# Nanobody mutations against a Streptomyces DUF6415 protein

The target was a DUF6415 family natural product biosynthesis protein from an unclassified Streptomyces, possibly just one domain of it.

Target sequence: MLGLLRRWAWTALDSEAVLDDVATALDGMTPSEEAIGTFVRRLRGHLMQLVDIAVSTRVRQKSAYADILIQQARALRAEEMPGGHHRGVPHLRRTAWFVSELLDQLVALGSIEGAA

Starting nanobody, numbered sequentially rather than by an antibody scheme: EVQLVESGGGLVQAGGSLRLSCAASGFSSKLKTPYWYRQAPGKEREWVAAITWDGFALYADSVKGRFTISRDNSKNTVYLQMNSLKPEDTAVYYCNVRNRSLRDGRGVYWGQGTQVTVSS

This is the structural model for those sequences.
Amino acid sequence: MLGLLRRWAWTALDSEAVLDDVATALDGMTPSEEAIGTFVRRLRGHLMQLVDIAVSTRVRQKSAYADILIQQARALRAEEMPGGHHRGVPHLRRTAWFVSELLDQLVALGSIEGAA
Amino acid sequence: EVQLVESGGGLVQAGGSLRLSCAASGFSSKLKTPYWYRQAPGKEREWVAAITWDGFALYADSVKGRFTISRDNSKNTVYLQMNSLKPEDTAVYYCNVRNRSLRDGRGVYWGQGTQVTVSS
């Protein structure tokens, strides 16, 4: 019975939505200054959901890279939200990069089950 | 087609330095993250370093402060500067690139590896 509530939480992850947001942030058009804050908050939400899954499935003990990614994700979450367009776009893209990297680690280590 | 070619390995005394290169071809301008991995005899392959397109670098604890990953986007090349080498650093070093571009598709690519041997 241990971890059943945590399993419910990470079985709700929409990995395709996460990948779409990552692709948009890394390869898409530069968002408007008004949209950056909302987009960063959404990507930070994805990032923290992935961190929760990683911790609950003990990924830190399985991969030194994933452990470092979790540390960086938490540090990034603690950063002040960017002001302005020129600081916001690099922050958005770095956030998306960490989301992509952590997702890949979780899939490779079996912590996230892909829909077939 | 994507190709990764490592070079710069060899035999070096403990305390010495080596610089590895990974020349990449066949990638679009959207190369996201190159990596260095290594595999010592009888051990599993382990991650060493990663660098983002904008130069943000991450390192395994065992090499932090001694190794530096860098990239030259004009040459599509990734480097690993290895200083203060120890016998424990003896391994085959692999370049790895993951392409996550919407336009170029997704793929994981490995080089053939280059041997680094550190003698006492």
């Amino acid at each position: 019975m241990l971890g059943l509530l945590r399993r419910w939480a990470w079985t709700a992850l929409d990995s395709e939505a996460v990948l779409d947001d990552v692709a948009t942030a890394l390869d898409g058009m530069t968002p408007s200054e008004e949209a950056i804050g909302t987009f960063v908050r959404r990507l930070r939400g994805h990032l923290m959901q992935l961190v929760d899954i990683a911790v609950s499935t003990r990924v830190r003990q399985k991969s030194a890279y994933a452990d470092i990614l979790i540390q960086q994700a938490r540090a990034l979450r603690a950063e002040e939200m960017p002001g302005g367009h020129h600081r916001g776009v690099p922050h958005l893209r770095r956030t998306a990069w960490f989301v992509s990297e952590l997702l890949d680690q979780l899939v490779a280590l079996g912590s996230i089950e892909g829909a077939a | 087609e994507v190709q990764l070619v490592e070079s710069g390995g060899g035999l070096v005394q403990a305390g010495g330095s080596l610089r590895l290169s990974c020349a990449a071809s066949g990638f679009s301008s959207k190369l996201k993250t190159p990596y260095w991995y290594r595999q010592a005899p009888g051990k599993e392959r382990e991650w060493v370093a990663a660098i983002t397109w904008d130069g943000f670098a991450l390192y395994a604890d065992s090499v932090k402060g001694r190794f530096t990953i860098s990239r030259d986007n004009s040459k599509n090349t990734v480097y690993l500067q290895m200083n203060s080498l120890k016998p424990e650093d003896t391994a085959v070093y692999y370049c790895n690139v993951r392409n996550r571009s919407l336009r170029d598709g997704r793929g994981v690519y490995w080089g053939q590896g280059t041997q680094v041997t550190v003698s006492s």

Every structure and outcome here came from computer prediction, and none was measured in the lab.

## 1. K30N and S101A

Binder K30 in CDR1 and S101 in CDR3 each only grazed target D27. With both mutated, predicted binding was about the same, and the starting design remained the running best. N30 made no stable contact and A101 still just brushed D27, so the original side chains probably contributed little.

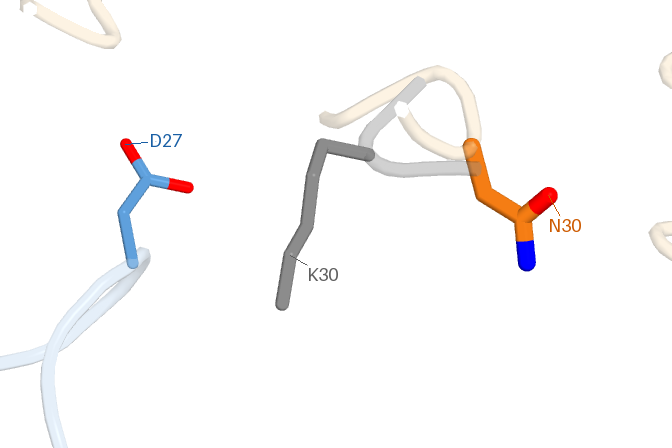
K30N near target D27, with the old side chain in gray, the new one in orange and target residues in blue. Only one of the repeated predictions is pictured each time, with dashes for its possible hydrogen bonds; the text goes by what most predictions agree on, which may be fewer bonds.

## 2. W53Y and L102K

Binder W53 in CDR2 lay against target R93, while L102 in CDR3 touched target A23 and hydrogen-bonded through its backbone to D27. The candidate was predicted to bind about as tightly as the running best and was set aside. Y53 still met R93, K102 formed a salt bridge with target D20 instead, and binder Y35 and A50 reached target W97. Gains and losses may have cancelled.

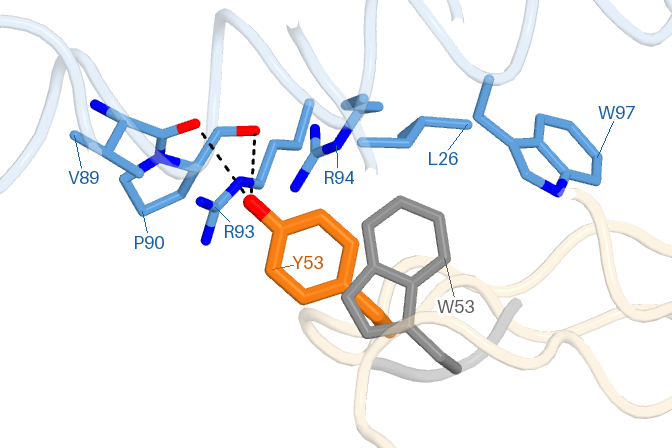
W53Y among target residues including L26, R93 and W97.

## 3. W53K

Here the binder tryptophan beside target R93 became lysine. Predicted binding hardly moved, so W53 stayed. K53 lost R93 and only skimmed target L26, suggesting that an aromatic ring was dispensable here at this stage.

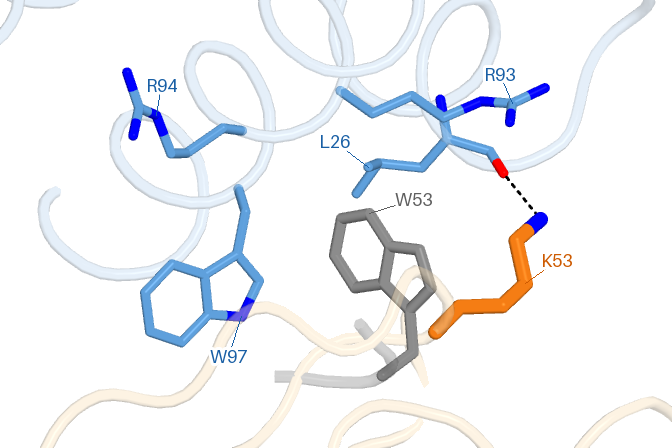
W53K with target L26, R93, R94 and W97.

## 4. T33D and L58D

Binder T33 in CDR1 both touched and hydrogen-bonded to target W97, and L58 in CDR2 nestled against target I68, Q72 and W97. This candidate was predicted to bind far more weakly and was dropped. No reliable binding pose emerged. Burying carboxylates against a largely nonpolar surface is a plausible cause, though either mutation could have been responsible.

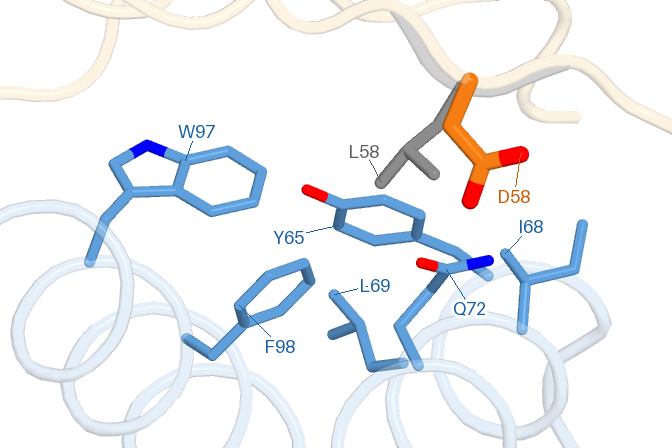
L58D, overlaid on the earlier design's pose, with target residues including I68, Q72 and W97.

## 5. W53F and S101L

Binder W53 rested on target R93, and S101 sat at the fringe of target D27. Replacing them left predicted binding essentially unchanged, and neither mutation was kept. F53 touched target L26 as well as R93, but L101 found no lasting partner, so its added hydrophobic surface apparently went unused.

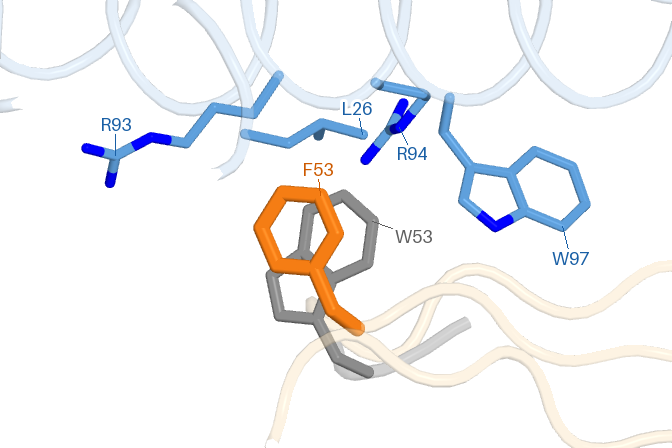
W53F beside target L26, R93, R94 and W97.

## 6. W53F and F56L

Both mutations shrank CDR2 side chains: binder W53, next to target R93, and F56, against target Q72 and F98. The prediction showed no real difference in binding, and the running best stood. F53 held R93, L56 met target R94 and F98, and binder S101 gained a hydrogen bond to target D27. Leucine seemed an adequate nonpolar substitute for the ring.

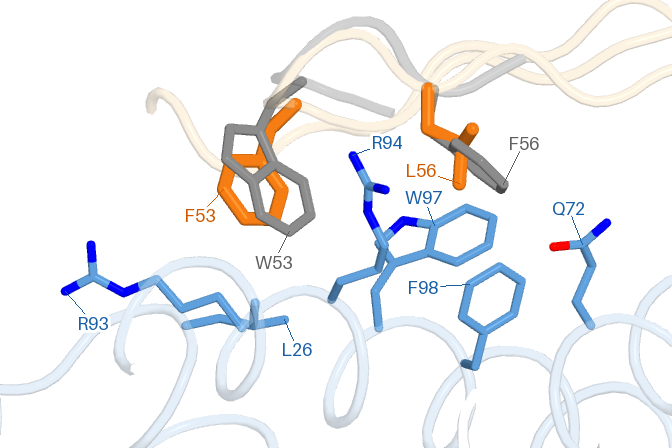
W53F and F56L with target residues including Q72, R93, R94 and F98.

## 7. R98G and S101D

In CDR3, binder R98 had only glancing contact with target E101, D104 and Q105, as did binder S101 with target D27. Predicted binding stayed level, and the candidate was not retained. Neither new residue engaged the target. Binder R100 lost its salt bridge to target D104, while binder R103 reached target L19, which may have compensated.

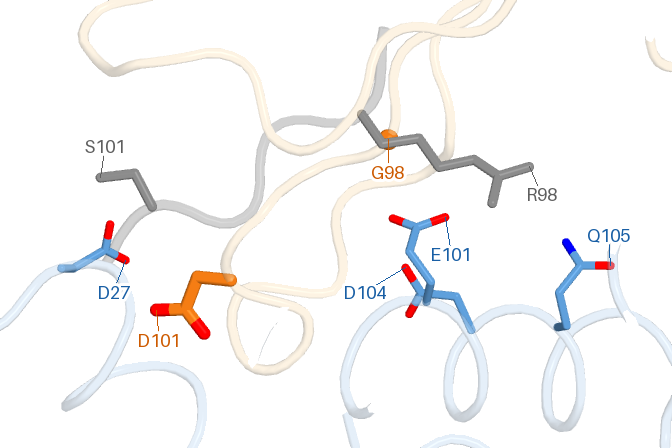
R98G and S101D near target D27, E101, D104 and Q105.

## 8. Y35H

Binder Y35 in CDR1 leaned on target Y65 and E101 and hydrogen-bonded to the latter. The histidine version was predicted to bind much as before, so tyrosine remained. H35 preserved the Y65 contact and the hydrogen bond, and binder T33 now bonded to target E101 too. A smaller polar ring could apparently do the same job.

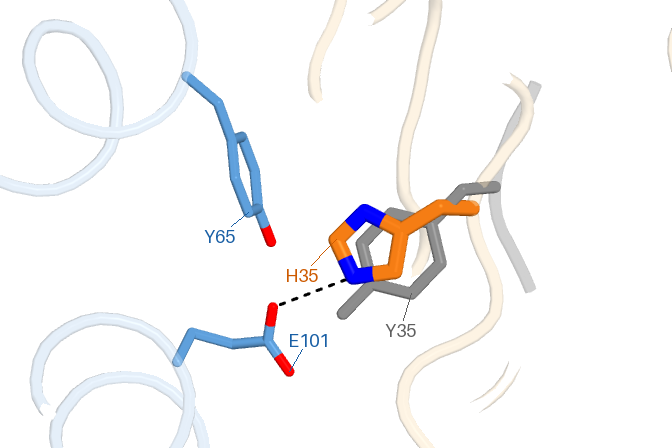
Y35H with target Y65 and E101.

## 9. R98K and R100V

Binder R100 formed salt bridges with target E101 and D104 and a hydrogen bond with target S100, whereas binder R98 scarcely reached that acidic patch. The candidate was predicted to bind more tightly and became the running best. K98 took over the salt bridges, and V100 settled against target L26. The pair may have served the acidic patch from a better position while adding nonpolar contact, but neither mutation was tested alone.

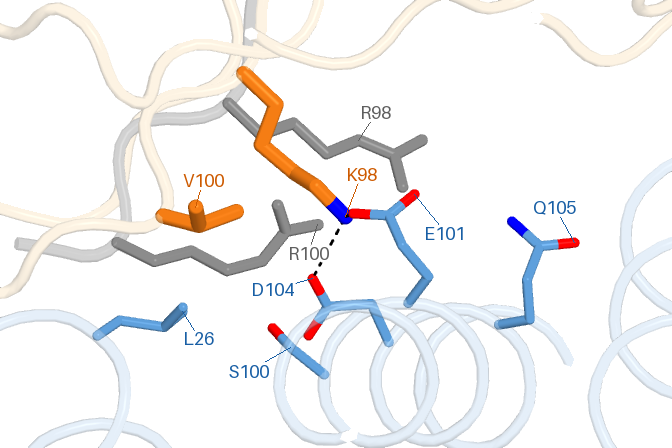
R100V and R98K with target L26, S100, E101, D104 and Q105.

## 10. T52N

Binder T52 in CDR2 sat against target W97. Asparagine there was predicted to bind more tightly, and it was carried forward. N52 still touched W97. Elsewhere, binder T33 gained a hydrogen bond to target E101 and binder A50 met target Y65, while V100 left target L26. The benefit may therefore have come indirectly, from how the neighbouring residues were seated.

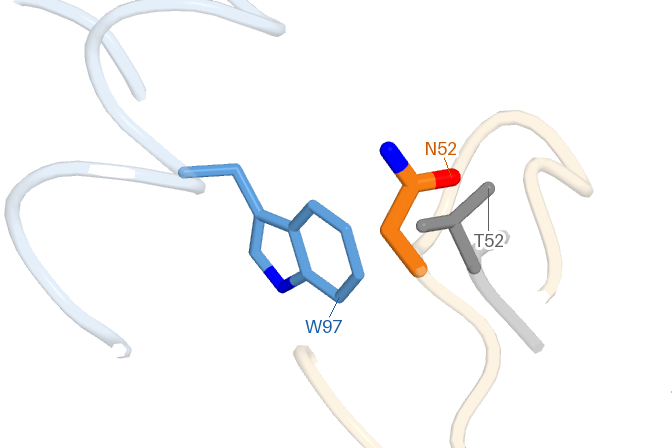
T52N next to target W97.

## 11. F56L and S101L

By now binder F56 lay against target R94, W97 and F98, and S101 still only brushed target D27. Together the leucines gave tighter predicted binding, and both joined the running best. The pose shifted: L56 kept the same partners, L101 rested on target A23 and D27, and binder W53 reached target L26, though T33 lost its bond to target E101. Each mutation had appeared in an earlier neutral pair, so the gain probably depended on their combination or on the intervening changes.

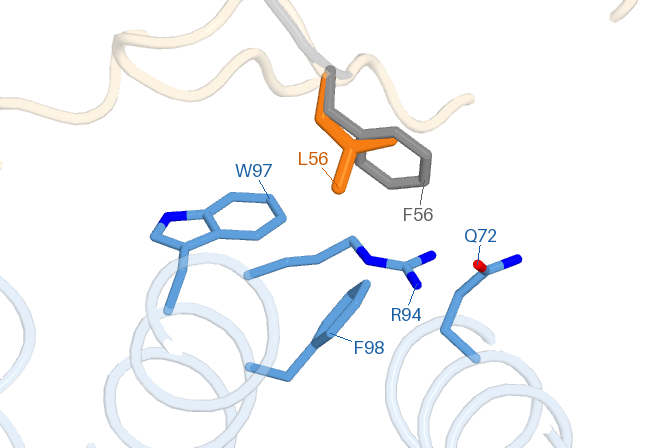
F56L with target Q72, R94, W97 and F98.

## 12. N52V and Y59F

In CDR2, binder N52 contacted target W97, and Y59 grazed target I68. This pair was predicted to bind more weakly and was discarded. Both replacements kept those contacts, and binder D54 gained a salt bridge with target R94. However, binder W47, A50 and W53 lost target A64, Y65 and L26, respectively. Valine is branched at the beta carbon like the original threonine and might have seated the loop less well, although Y59F could have contributed.

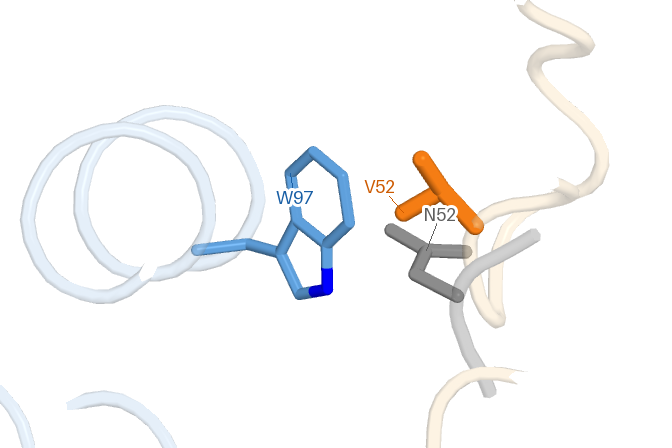
N52V against target W97.

## 13. Y35W

Binder Y35 touched target Y65 and hydrogen-bonded to target E101. With tryptophan, predicted binding was far weaker, so Y35 was retained. W35 still met Y65 but lost the hydrogen bond. Since histidine had kept that bond and been tolerated, the site probably needed a well-placed donor on a ring of modest size.

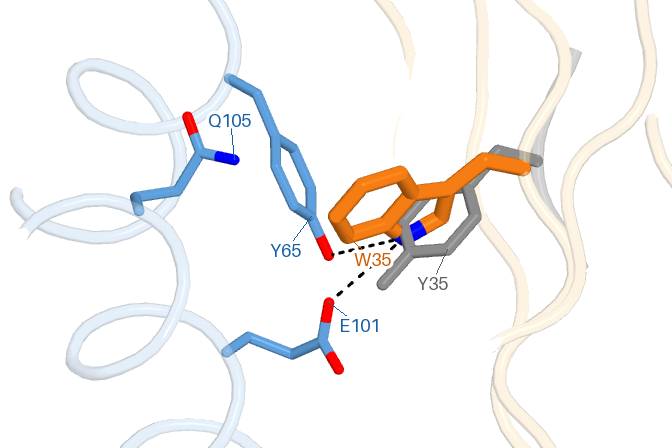
Y35W with target Y65, E101 and Q105.

## 14. L31R and Y59F

Binder L31 in CDR1 rested on target L26, and Y59 lay at the edge of target I68. The candidate was predicted to bind about as well as the running best, which stayed in place. R31 formed a salt bridge with target D27, and F59 still grazed I68. Possibly offsetting the new bridge, binder K30 came close to the like-charged target R93, and K98 lost its bridge to target E101. The result also hinted that N52V had driven the earlier decline.

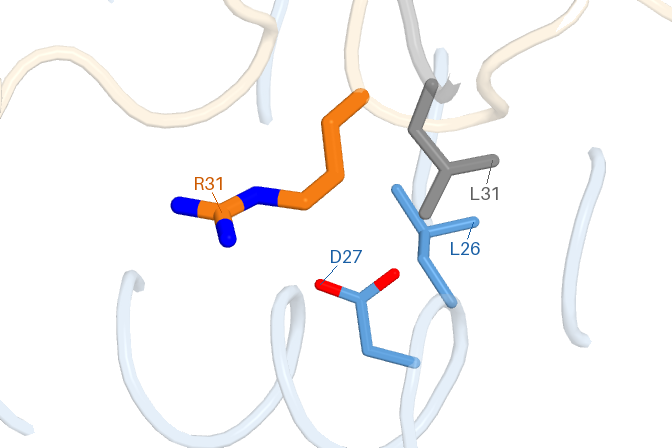
L31R beside target L26 and D27.

## 15. L31G and L101I

These mutations replaced binder L31, which touched target L26, and binder L101, which spanned target A23 and D27. Weaker binding was predicted, and both leucines stayed. G31 had no persistent contact, I101 reached only D27, and binder framework residue W47 lost target A64. Thinner nonpolar coverage of the target helix was a likely cause, though the two mutations could not be separated.

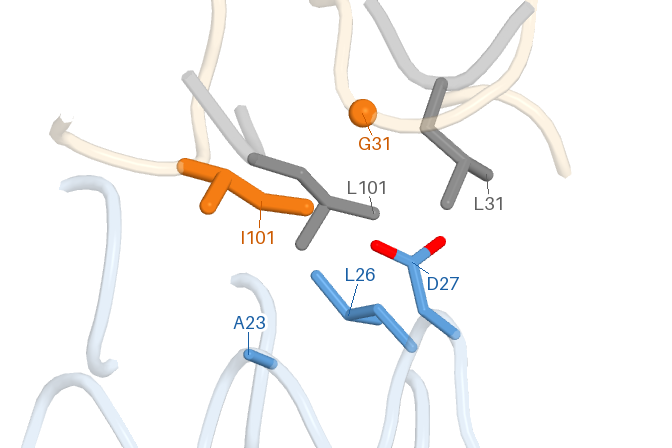
L101I and L31G with target A23, L26 and D27.

## 16. P34T and W53F

Binder P34 in CDR1 had no stable target contact, while W53 lay against target L26 and W97. The candidate was predicted to bind more tightly and took over as the running best. T34 also stayed off the target. F53 added target R93 to its partners, and binder D54 formed a salt bridge with R93, although K98 lay less snugly against target D104. The smaller ring may have fitted better, or removing proline may have relaxed CDR1. W53F had been in neutral pairs before, so it could not take sole credit.

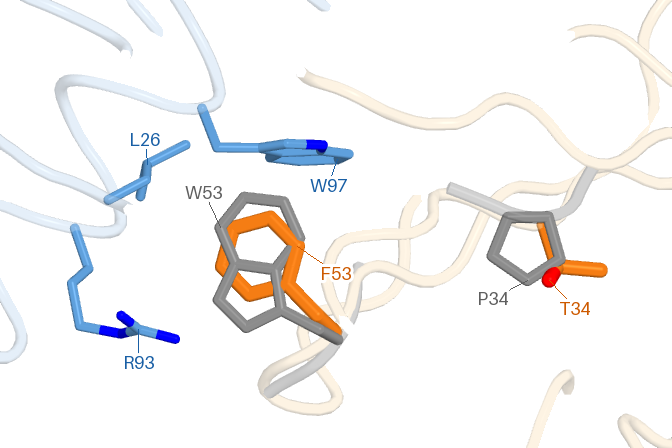
W53F and P34T with target L26, R93 and W97.

## 17. T33Y and L58M

Binder T33 touched and hydrogen-bonded to target W97, and L58 fitted against target I68, Q72 and W97. Predicted binding became far weaker, and the mutations were dropped. Y33 touched W97 without the hydrogen bond, while M58 moved to target Y65, L69, W97 and F98. Binder A50 swapped target Y65 for W97, F53 lost W97, and L101 lost target D27. The bulkier or longer side chains probably disturbed a close fit around W97.

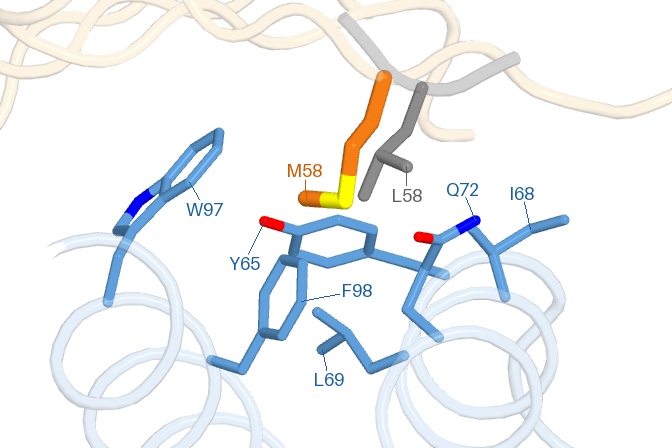
L58M among target Y65, I68, L69, Q72, W97 and F98.

## 18. K32I and D104G

Binder K32 in CDR1 had initially formed a salt bridge with target D27, but now neither it nor binder D104 in CDR3 held any steady contact. Mutating both made no appreciable difference to predicted binding, and the running best was unchanged. The replacements also stayed clear of the target, which likely explained the result, although binder K98 again lay close against target D104.

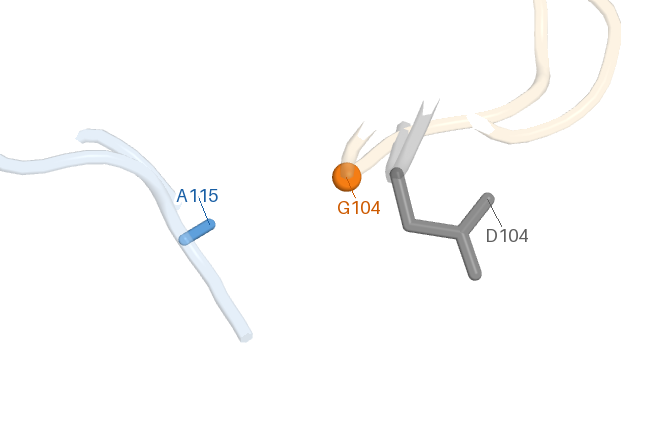
Binder D104G with target A115.

## The best design and what the target favored

The best design was candidate 16, which carried P34T, T52N, W53F, F56L, R98K, R100V and S101L. It was predicted to bind far more tightly than the starting nanobody, with a confidently modelled interface.

Final sequence: EVQLVESGGGLVQAGGSLRLSCAASGFSSKLKTTYWYRQAPGKEREWVAAINFDGLALYADSVKGRFTISRDNSKNTVYLQMNSLKPEDTAVYYCNVKNVLLRDGRGVYWGQGTQVTVSS

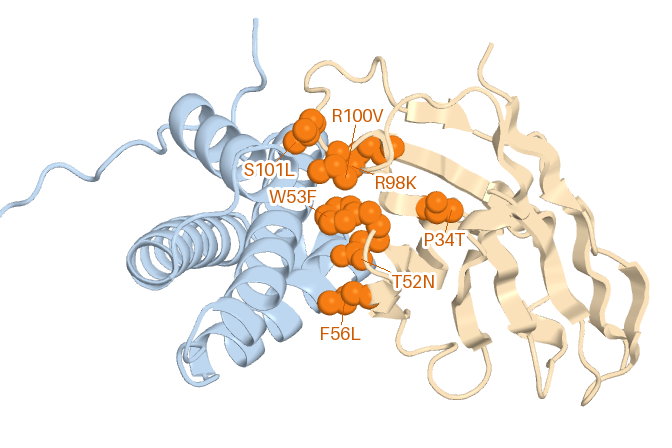
The whole final complex, with the target in pale blue, the binder in pale orange and side chains that differ from the start as orange spheres.

The predictions favored a close, uncharged fit around target W97: a small hydrogen-bonding threonine at binder position 33, asparagine at 52, phenylalanine at 53, and leucines at 56 and 58. Beside this, binder W47 and A50 covered target Y65, and position 35 suited tyrosine or histidine, rings that could also hydrogen-bond to target E101.

Around that centre, the favored design matched charges, pairing binder K98 with target E101 and D104, binder D54 with target R93, and binder R103 with target D20. Binder leucines at 31 and 101 covered the target helix bearing A23, L26 and D27. Extra salt bridges did not guarantee tighter predicted binding.

The predictions argued most strongly against tryptophan at binder position 35 and against changing 33 and 58 together, whether to aspartates or to tyrosine and methionine. They also disfavored N52V with Y59F, and L31G with L101I, both of which thinned the nonpolar contacts.